Side-chain changes in a minibinder against an Acinetobacter DUF1311 protein

The target is a DUF1311 domain-containing protein from Acinetobacter: MKFFKGMLFVACSLFAVNSYSMGFSKKYVKCMKSSNNQIKIINFCQSKELKAQNKRVKKLFKKNMALSNEQEKSNLNIIQINWEKQRDVSCGLINKKPKQLNSANIGCSLRFTSSRADMLEVQVKNKTLSR

The starting minibinder is: SAGGASPPARARIRRELLLIGLRVERLLGGRLDPQAQAAHSLFFEVMRQVDAGPDPATLERIRRELREVARKTSNPTLQRHVRKVLALIDALEA

Structure prediction before any mutation:
């Protein structure tokens, strides 16, 4: 019941699983609207959301692993490692500490990570429905 | 179709991109084919365009790179997936 609201709503504090099926969280959207295009506030909004999306990826990856047979688990591990490398290379994160990341690094990483989380979520739903 | 796809159309395109990305992952069994890896990366870039608002110049670059993938790969299933994503980019800009 509470999951269907996240797909239809602009404002939802009941943003549990469905907030991640639509990409960015409601908190992030609100934060960005309040930023008034100030770079320091934008960086804060994006950094906070990146942390949440990293946690979301980890949770959804674990769910996918639990729903997978041994071959699927092996494939998921390889794909996830390669995705992490691709994100880190594409977004300029290699050999950088978090404090060294600029807004372009963070924004790129946020979009990569949110997209991966959404992909993993669709995969979980597909595996659940086919059972 | 001035100004690109509607929000409902963008949502449908996004879902199709996710499904195609998963098919590329499963089809290749996680093996690192350079062309499959390139396609997978470009599909993520298209999803970022859907999520952030499409930029025509960026989409045209992505189209060029996807066409190169399709030309270089000998895998007909990958070629089909790339063609599907190219059509989704067209729909995104419609």
């Amino acid at each position: 019941m509470k999951f269907f609201k996240g797909m239809l709503f602009v404002a939802c504090s009941l943003f549990a699983v469905n907030s991640y099926s639509m990409g960015f969280s409601k908190k992030y959207v609100k934060c960005m609207k309040s930023s008034n295009n100030q770079i320091k506030i934008i960086n804060f909004c994006q950094s906070k959301e990146l942390k949440a999306q990293n946690k979301r990826v980890k949770k959804l990856f674990k769910k996918n692993m639990a729903l997978s047979n041994e071959q699927e688990k092996s494939n998921l591990n390889i794909i996830q490692i390669n995705w992490e490398k691709q994100r880190d290379v594409s977004c300029g994160l290699i050999n950088k500490k978090p404090k060294q990341l600029n807004s372009a690094n963070i924004g790129c990483s946020l979009r990569f990570t949110s997209s991966r989380a959404d992909m993993l979520e669709v995969q979980v739903k597909n595996k659940t429905l086919s059972r | 179709s001035a100004g690109g796809a509607s929000p409902p159309a963008r949502a449908r395109i996004r879902r199709e991109l996710l499904l195609i990305g998963l098919r590329v992952e499963r089809l290749l069994g996680g093996r690192l084919d350079p062309q499959a890896q390139a396609a997978h990366s470009l599909f993520f870039e298209v999803m970022r365009q859907v999520d952030a608002g499409p930029d025509p110049a960026t989409l045209e670059r992505i189209r060029r790179e996807l066409r190169e993938v399709a030309r270089k790969t000998s895998n007909p299933t990958l070629q089909r997936h790339v063609r599907k994503v190219l059509a989704l980019i067209d729909a995104l800009e419609a």

Nothing here is measured by experiment; all structures and binding effects are computational predictions.

Problem: How would changing binder Ser41 to Glu affect the interaction with the target?

Solution: It is predicted to weaken it. Ser41, in helix 2, packs against target Gln86 and hydrogen-bonds to it. The variant has no reliable bound model, though a negative charge may suit this spot poorly. The starting design remains the current lead.

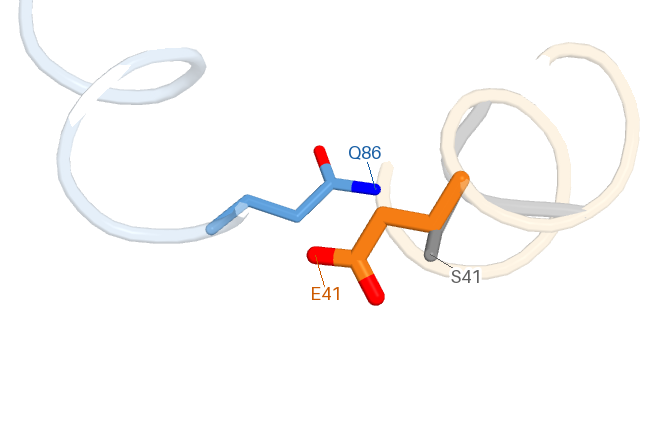
Ser41 to Glu beside target Gln86, overlaid on the earlier pose, with the old side chain gray, the new one orange and target residues blue. Dashes in these pictures mark polar contacts in a single prediction; the text counts only contacts that most of the models share.

Problem: After changing Leu22 to His and Phe44 to Gly, does the binder hold the target more or less tightly?

Solution: Less tightly, by prediction. Leu22, in helix 1, lies against target Met119, Val122 and Gln123, while Phe44, in helix 2, covers target Trp83, Phe112, Ser115, Arg116 and Met119. The variant cannot be placed with confidence. Lost hydrophobic packing is a likely cause, but neither change can be blamed alone.

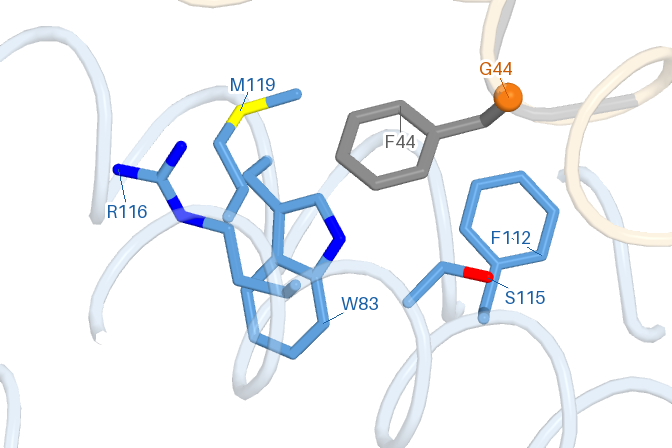
Phe44 to Gly, overlaid on the earlier pose, with target Trp83, Phe112, Ser115, Arg116 and Met119.

Problem: Does changing Arg26 to Met push the binder's affinity up or down?

Solution: Down, the prediction says. Arg26, in helix 1, has no consistent target partner, and the variant's placement is uncertain, so contacts do not explain the loss.

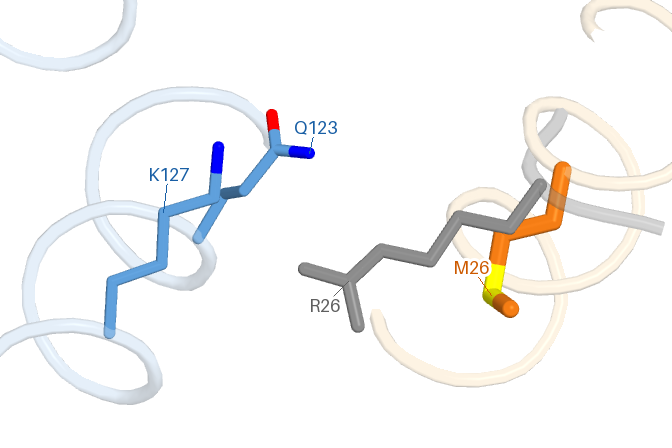
Arg26 to Met, overlaid on the earlier pose, with target Gln123 and Lys127.

Problem: Does changing Ser41 to Gln improve the binder's affinity?

Solution: No, predicted affinity is about steady. Gln41 still touches target Gln86 but lacks the hydrogen bond, and binder Phe44 loses contact with target Phe112. Since Gln and Glu are similar in size, charge probably explains why Glu fares worse.

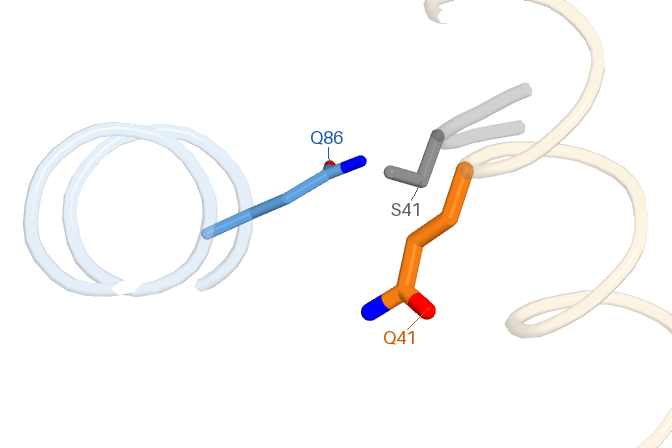
Ser41 to Gln beside target Gln86.

Problem: How would changing binder Glu25 to Arg alter the interaction?

Solution: It is expected to weaken it. Glu25, in helix 1, rests on target Ile79 and forms a salt bridge with target Arg116. No dependable pose emerges for the variant, but Arg would plausibly turn that attraction into repulsion.

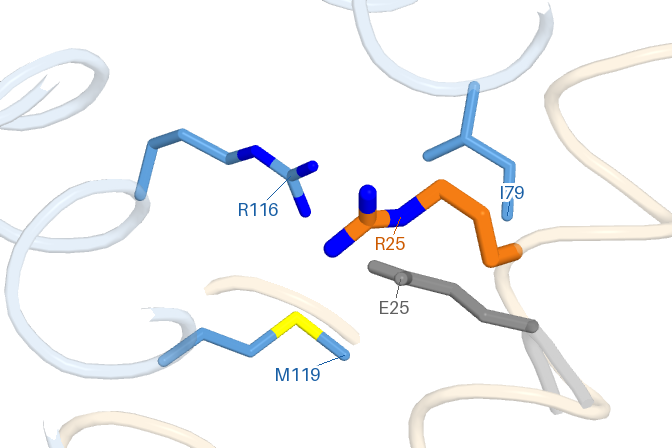
Glu25 to Arg with target Ile79, Arg116 and Met119.

Problem: After changing Leu18 to Val, does the binder bind more or less avidly?

Solution: More avidly, by prediction, and this variant becomes the current lead. Leu18, in helix 1, meets target Asp118, Met119 and Val122; Val keeps the two hydrophobic partners. The smaller side chain may fit more easily, although no new contact accounts for the gain.

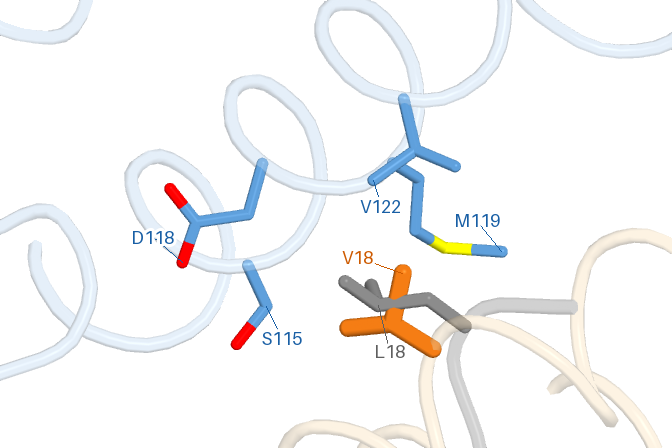
Leu18 to Val with target Ser115, Asp118, Met119 and Val122.

Problem: Do the binder changes Met47 to Asn and Asp51 to Trp together move affinity up or down?

Solution: Predicted affinity goes far down. In helix 2, Met47 sits against target Ser115 and Asp51 against target Arg111. The variant has no trustworthy pose. Added polarity at 47, or added bulk and lost charge at 51, could be responsible.

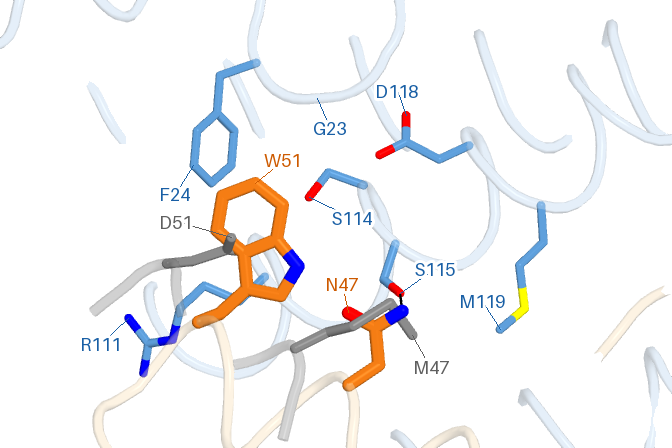
Met47 to Asn and Asp51 to Trp with target residues including Phe24, Arg111, Ser115 and Met119.

Problem: Does the binder gain affinity from Leu32 to Gln combined with Asp51 to Met?

Solution: No, computed affinity drops sharply. Leu32, in a loop, only grazes target Asn82, whereas Asp51 lies against target Arg111. That makes the lost acid the likelier cause, but the changes come together and the variant's pose is unresolved.

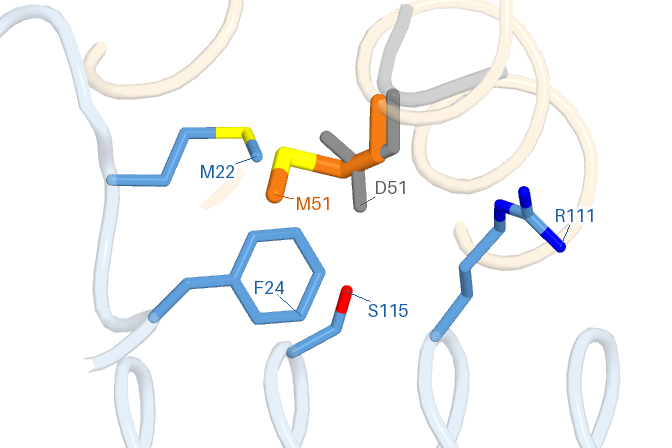
Asp51 to Met, overlaid on the earlier pose, with target Met22, Phe24, Arg111 and Ser115.

Problem: What would changing binder Met47 to Thr do to the interaction?

Solution: It is predicted to weaken it greatly. Met47 presses against target Ser115, and with Thr no convincing complex emerges. Thr may be too small or too polar to fill this part of the interface.

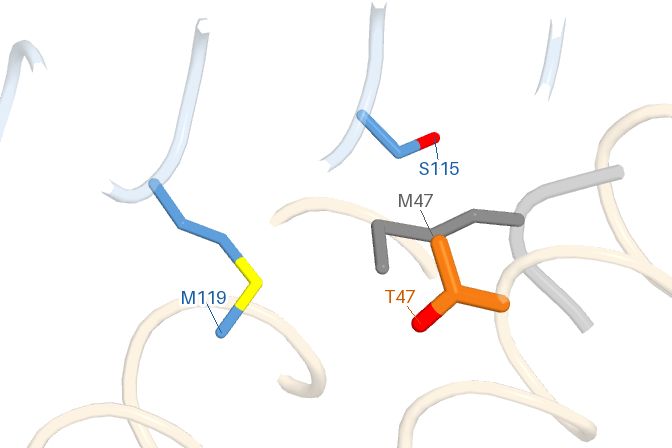
Met47 to Thr with target Ser115 and Met119.

Problem: With Asp51 changed to Asn, does the binder hold on more or less tightly?

Solution: Far less tightly, by prediction. Asp51 packs against target Arg111, while the variant cannot be reliably positioned. Asn keeps roughly the same shape without the charge, suggesting that a negative charge beside this arginine matters.

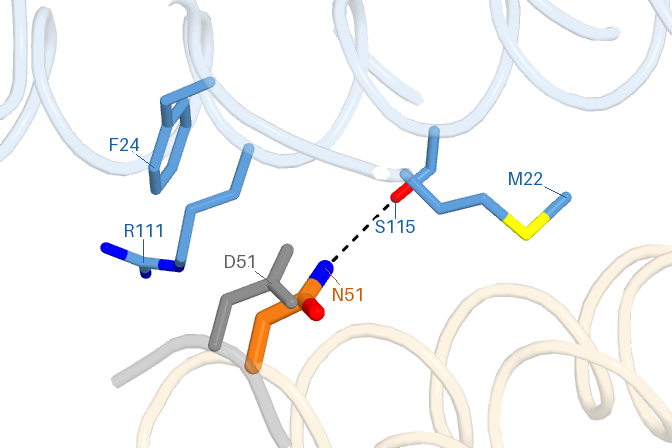
Asp51 to Asn with target Met22, Phe24, Arg111 and Ser115.

Problem: Which way does changing Arg48 to His push the binder's affinity?

Solution: Far up, in the prediction, and His48 joins Val18 in the current lead. Arg48, in helix 2, contacts target Cys108 and Arg111. His keeps both, adds packing against target Phe112 and hydrogen-bonds to Arg111. Removing a positive charge from beside that arginine probably helps, as may the new contacts.

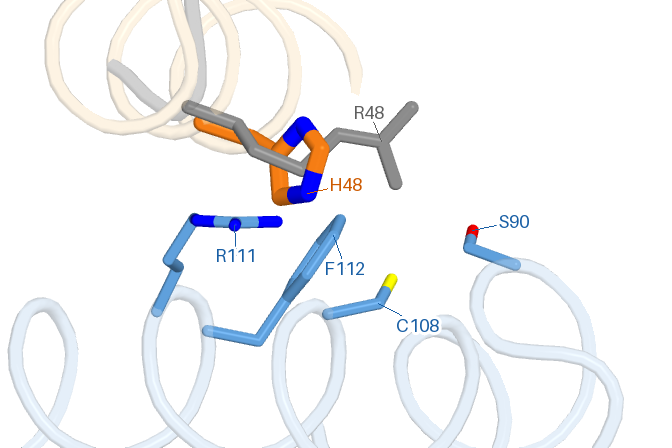
Arg48 to His with target Ser90, Cys108, Arg111 and Phe112.

Problem: Does changing binder Gly29 to Gln improve affinity?

Solution: No, modelled affinity holds roughly steady. Gly29, in a loop, only brushes target Gln71 and Asn75. Gln packs against Asn75, apparently to little effect, and is not kept.

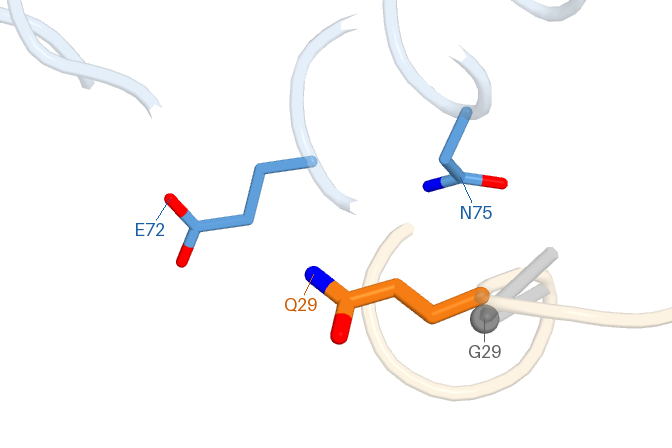
Gly29 to Gln with target Glu72 and Asn75.

Problem: How would changing binder Ala52 to Asp affect the interaction?

Solution: It is expected to weaken it severely. Ala52, in helix 2, rests against target Arg111, and Asp adds a salt bridge to that contact. However, binder His48 loses its hydrogen bond to Arg111 and its packing against target Cys108. Binder Val18 also loses a contact it makes with target Asp118 in the current lead. The new charge pair may come at the expense of the surrounding fit.

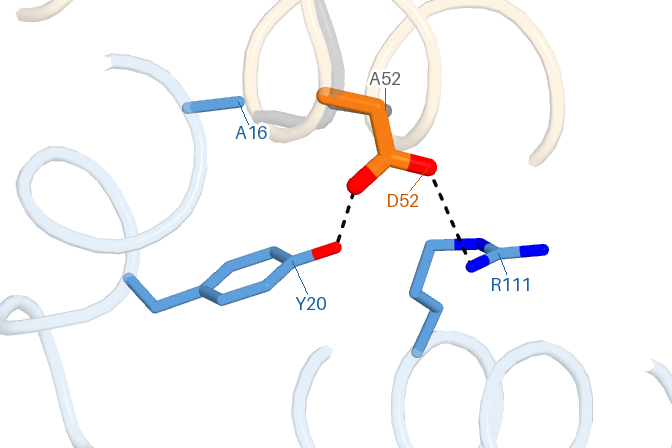
Ala52 to Asp with target Ala16, Tyr20 and Arg111, the earlier binder overlaid on the new pose.

Problem: After changing Arg14 to Tyr and Gln37 to His, does the binder bind more or less avidly?

Solution: Apparently neither; predicted binding looks unchanged. Arg14, in helix 1, hydrogen-bonds to target Ser115 and forms a salt bridge with target Asp118. Tyr instead lies across target Ser21, Met22, Ser115 and Asp118, hydrogen-bonding to the last. His37, in helix 2, packs against target Asn82, which Gln hardly reaches.

Elsewhere, binder Ser41 gains packing against target Gln86, and binder Asp51 gains contact with target Met22 and a salt bridge to target Arg111. Binder Val18 loses its Asp118 contact, and binder His48 its hydrogen bond to Arg111. Gains and losses may cancel, and neither change is kept.

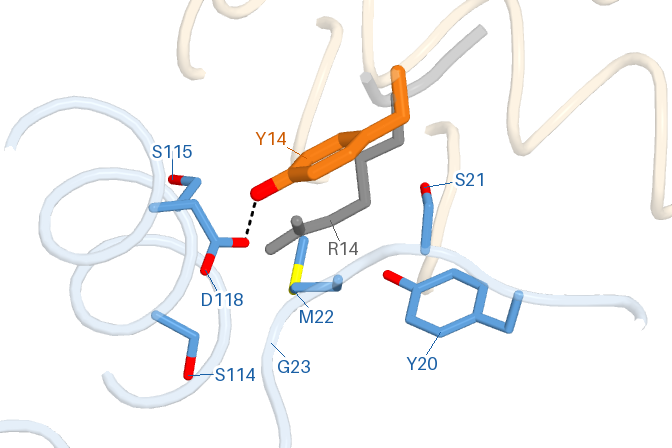
Arg14 to Tyr with target residues including Ser21, Met22, Ser115 and Asp118.

Problem: Do Leu22 to Val and Met47 to Ile together push the binder's affinity up or down?

Solution: Up, by prediction, and both enter the current lead. Val22 retains target Met119, Val122 and Gln123, and Ile47 retains target Ser115. Binder Arg14 trades its hydrogen bond to Ser115 for one to the backbone of target Met22, binder Leu19 reaches Val122, and binder Glu25 hydrogen-bonds to Gln123. Compact hydrophobic side chains may let the helices settle better, though neither change can be credited alone.

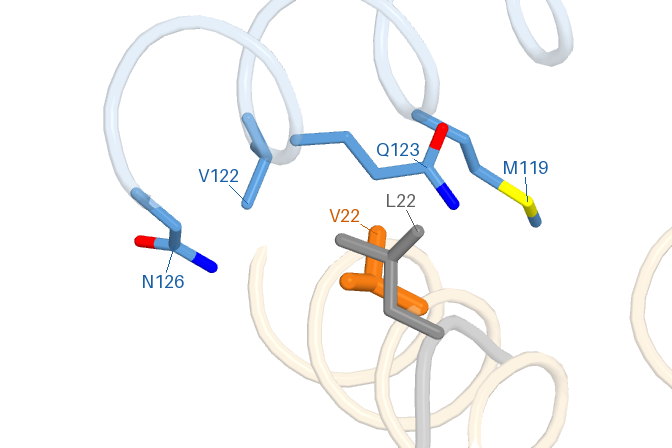
Leu22 to Val with target Met119, Val122, Gln123 and Asn126.

Problem: With Val22 and Ile47 in place, does changing Gly29 to Gln improve the binder's affinity?

Solution: No, computed affinity stays about level. Where Gly scarcely meets the target, Gln29 makes a backbone hydrogen bond with target Asn75 and hydrogen-bonds to target Gln123 and Lys127. Binder Glu25, Gly30 and Leu32 gain contacts with target Gln123, Gln71 and Asn75, respectively, but binder Arg14 and Arg15 lose theirs with target Met22. One end of the interface seems to gain what the other gives up, and Gly29 stays.

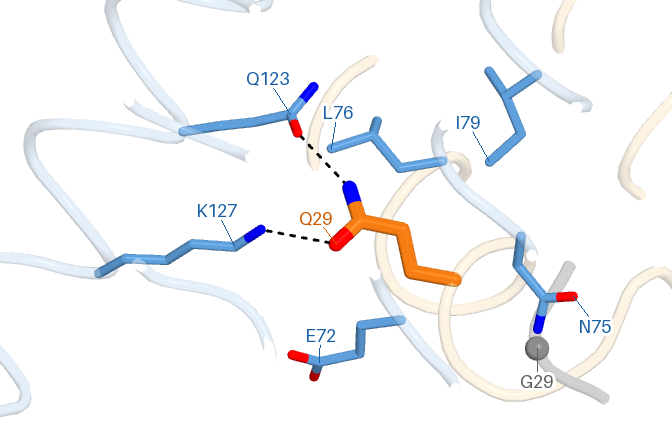
Gly29 to Gln with target residues including Asn75, Gln123 and Lys127.

Problem: How would changing binder Gln37 to Thr alter the interaction?

Solution: It likely would not, according to the prediction. Gln37 only skims target Asn82, and Thr makes no lasting contact, so this position seems to contribute little. Binder Arg14 loses its hydrogen bond to the backbone of target Met22 without evident cost. The current lead stands.

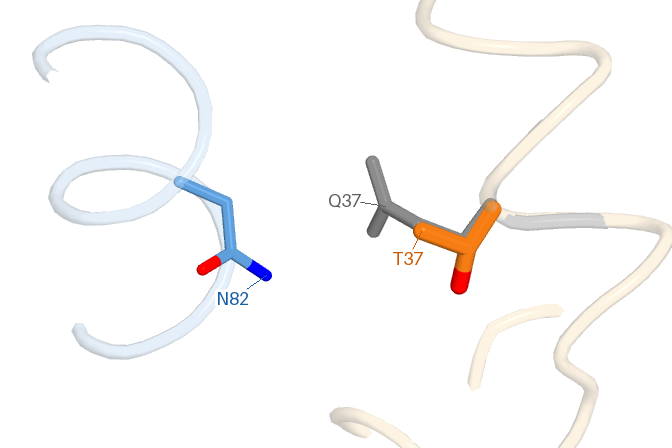
Gln37 to Thr beside target Asn82.

Problem: After changing His48 to Asp, does the binder bind more or less tightly?

Solution: Apparently neither; modelled binding is about the same, and His48 stays. Asp keeps the contact with target Phe112, loses target Cys108, and replaces the packing and hydrogen bond at target Arg111 with a salt bridge. Both His and Asp can partner that arginine, supporting the idea that the original positive charge is a liability.

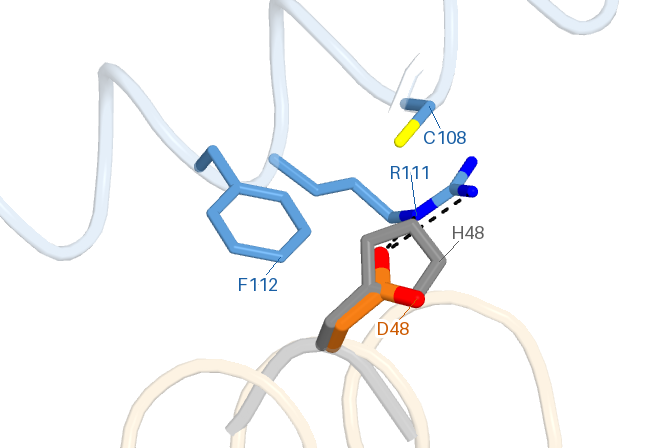
His48 to Asp with target Cys108, Arg111 and Phe112.

The best design overall carries Leu18 to Val, Leu22 to Val, Met47 to Ile and Arg48 to His. Its interface is modelled with confidence, and it is predicted to bind far better than the start.

Its sequence is: SAGGASPPARARIRRELVLIGVRVERLLGGRLDPQAQAAHSLFFEVIHQVDAGPDPATLERIRRELREVARKTSNPTLQRHVRKVLALIDALEA

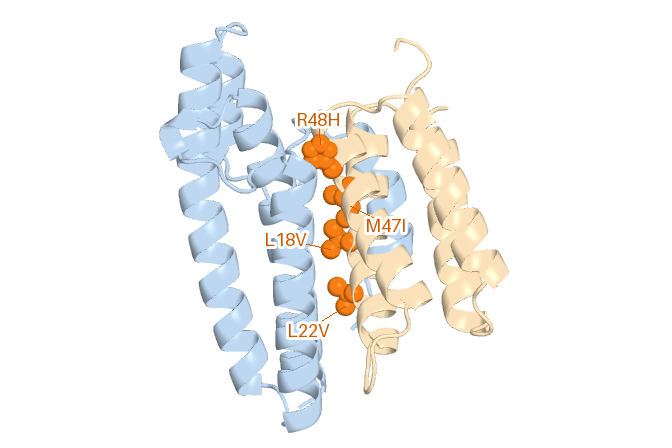
The final complex, with the target pale blue, the binder pale orange and side chains that differ from the start as orange spheres.

Against this target, the predictions favor compact hydrophobic residues at binder positions 18 and 22, facing the patch around target Met119 and Val122. Salt bridges flank them, from binder Glu25 to target Arg116 and from binder Arg14 to target Asp118, although the latter appears replaceable. On helix 2, they favor a large aromatic at 44 against target Trp83 and Phe112, and a hydrophobic residue such as Ile at 47 against target Ser115. Around target Arg111, they favor a binder with His or Asp at 48, Asp at 51 and Ala at 52.

The predictions disfavor Arg at binder positions 25 and 48, Met at 26, Glu at 41, small polar residues at 47, loss of the acid at 51 and Asp at 52. Extra contacts from positions 29 and 37 bring no clear predicted benefit.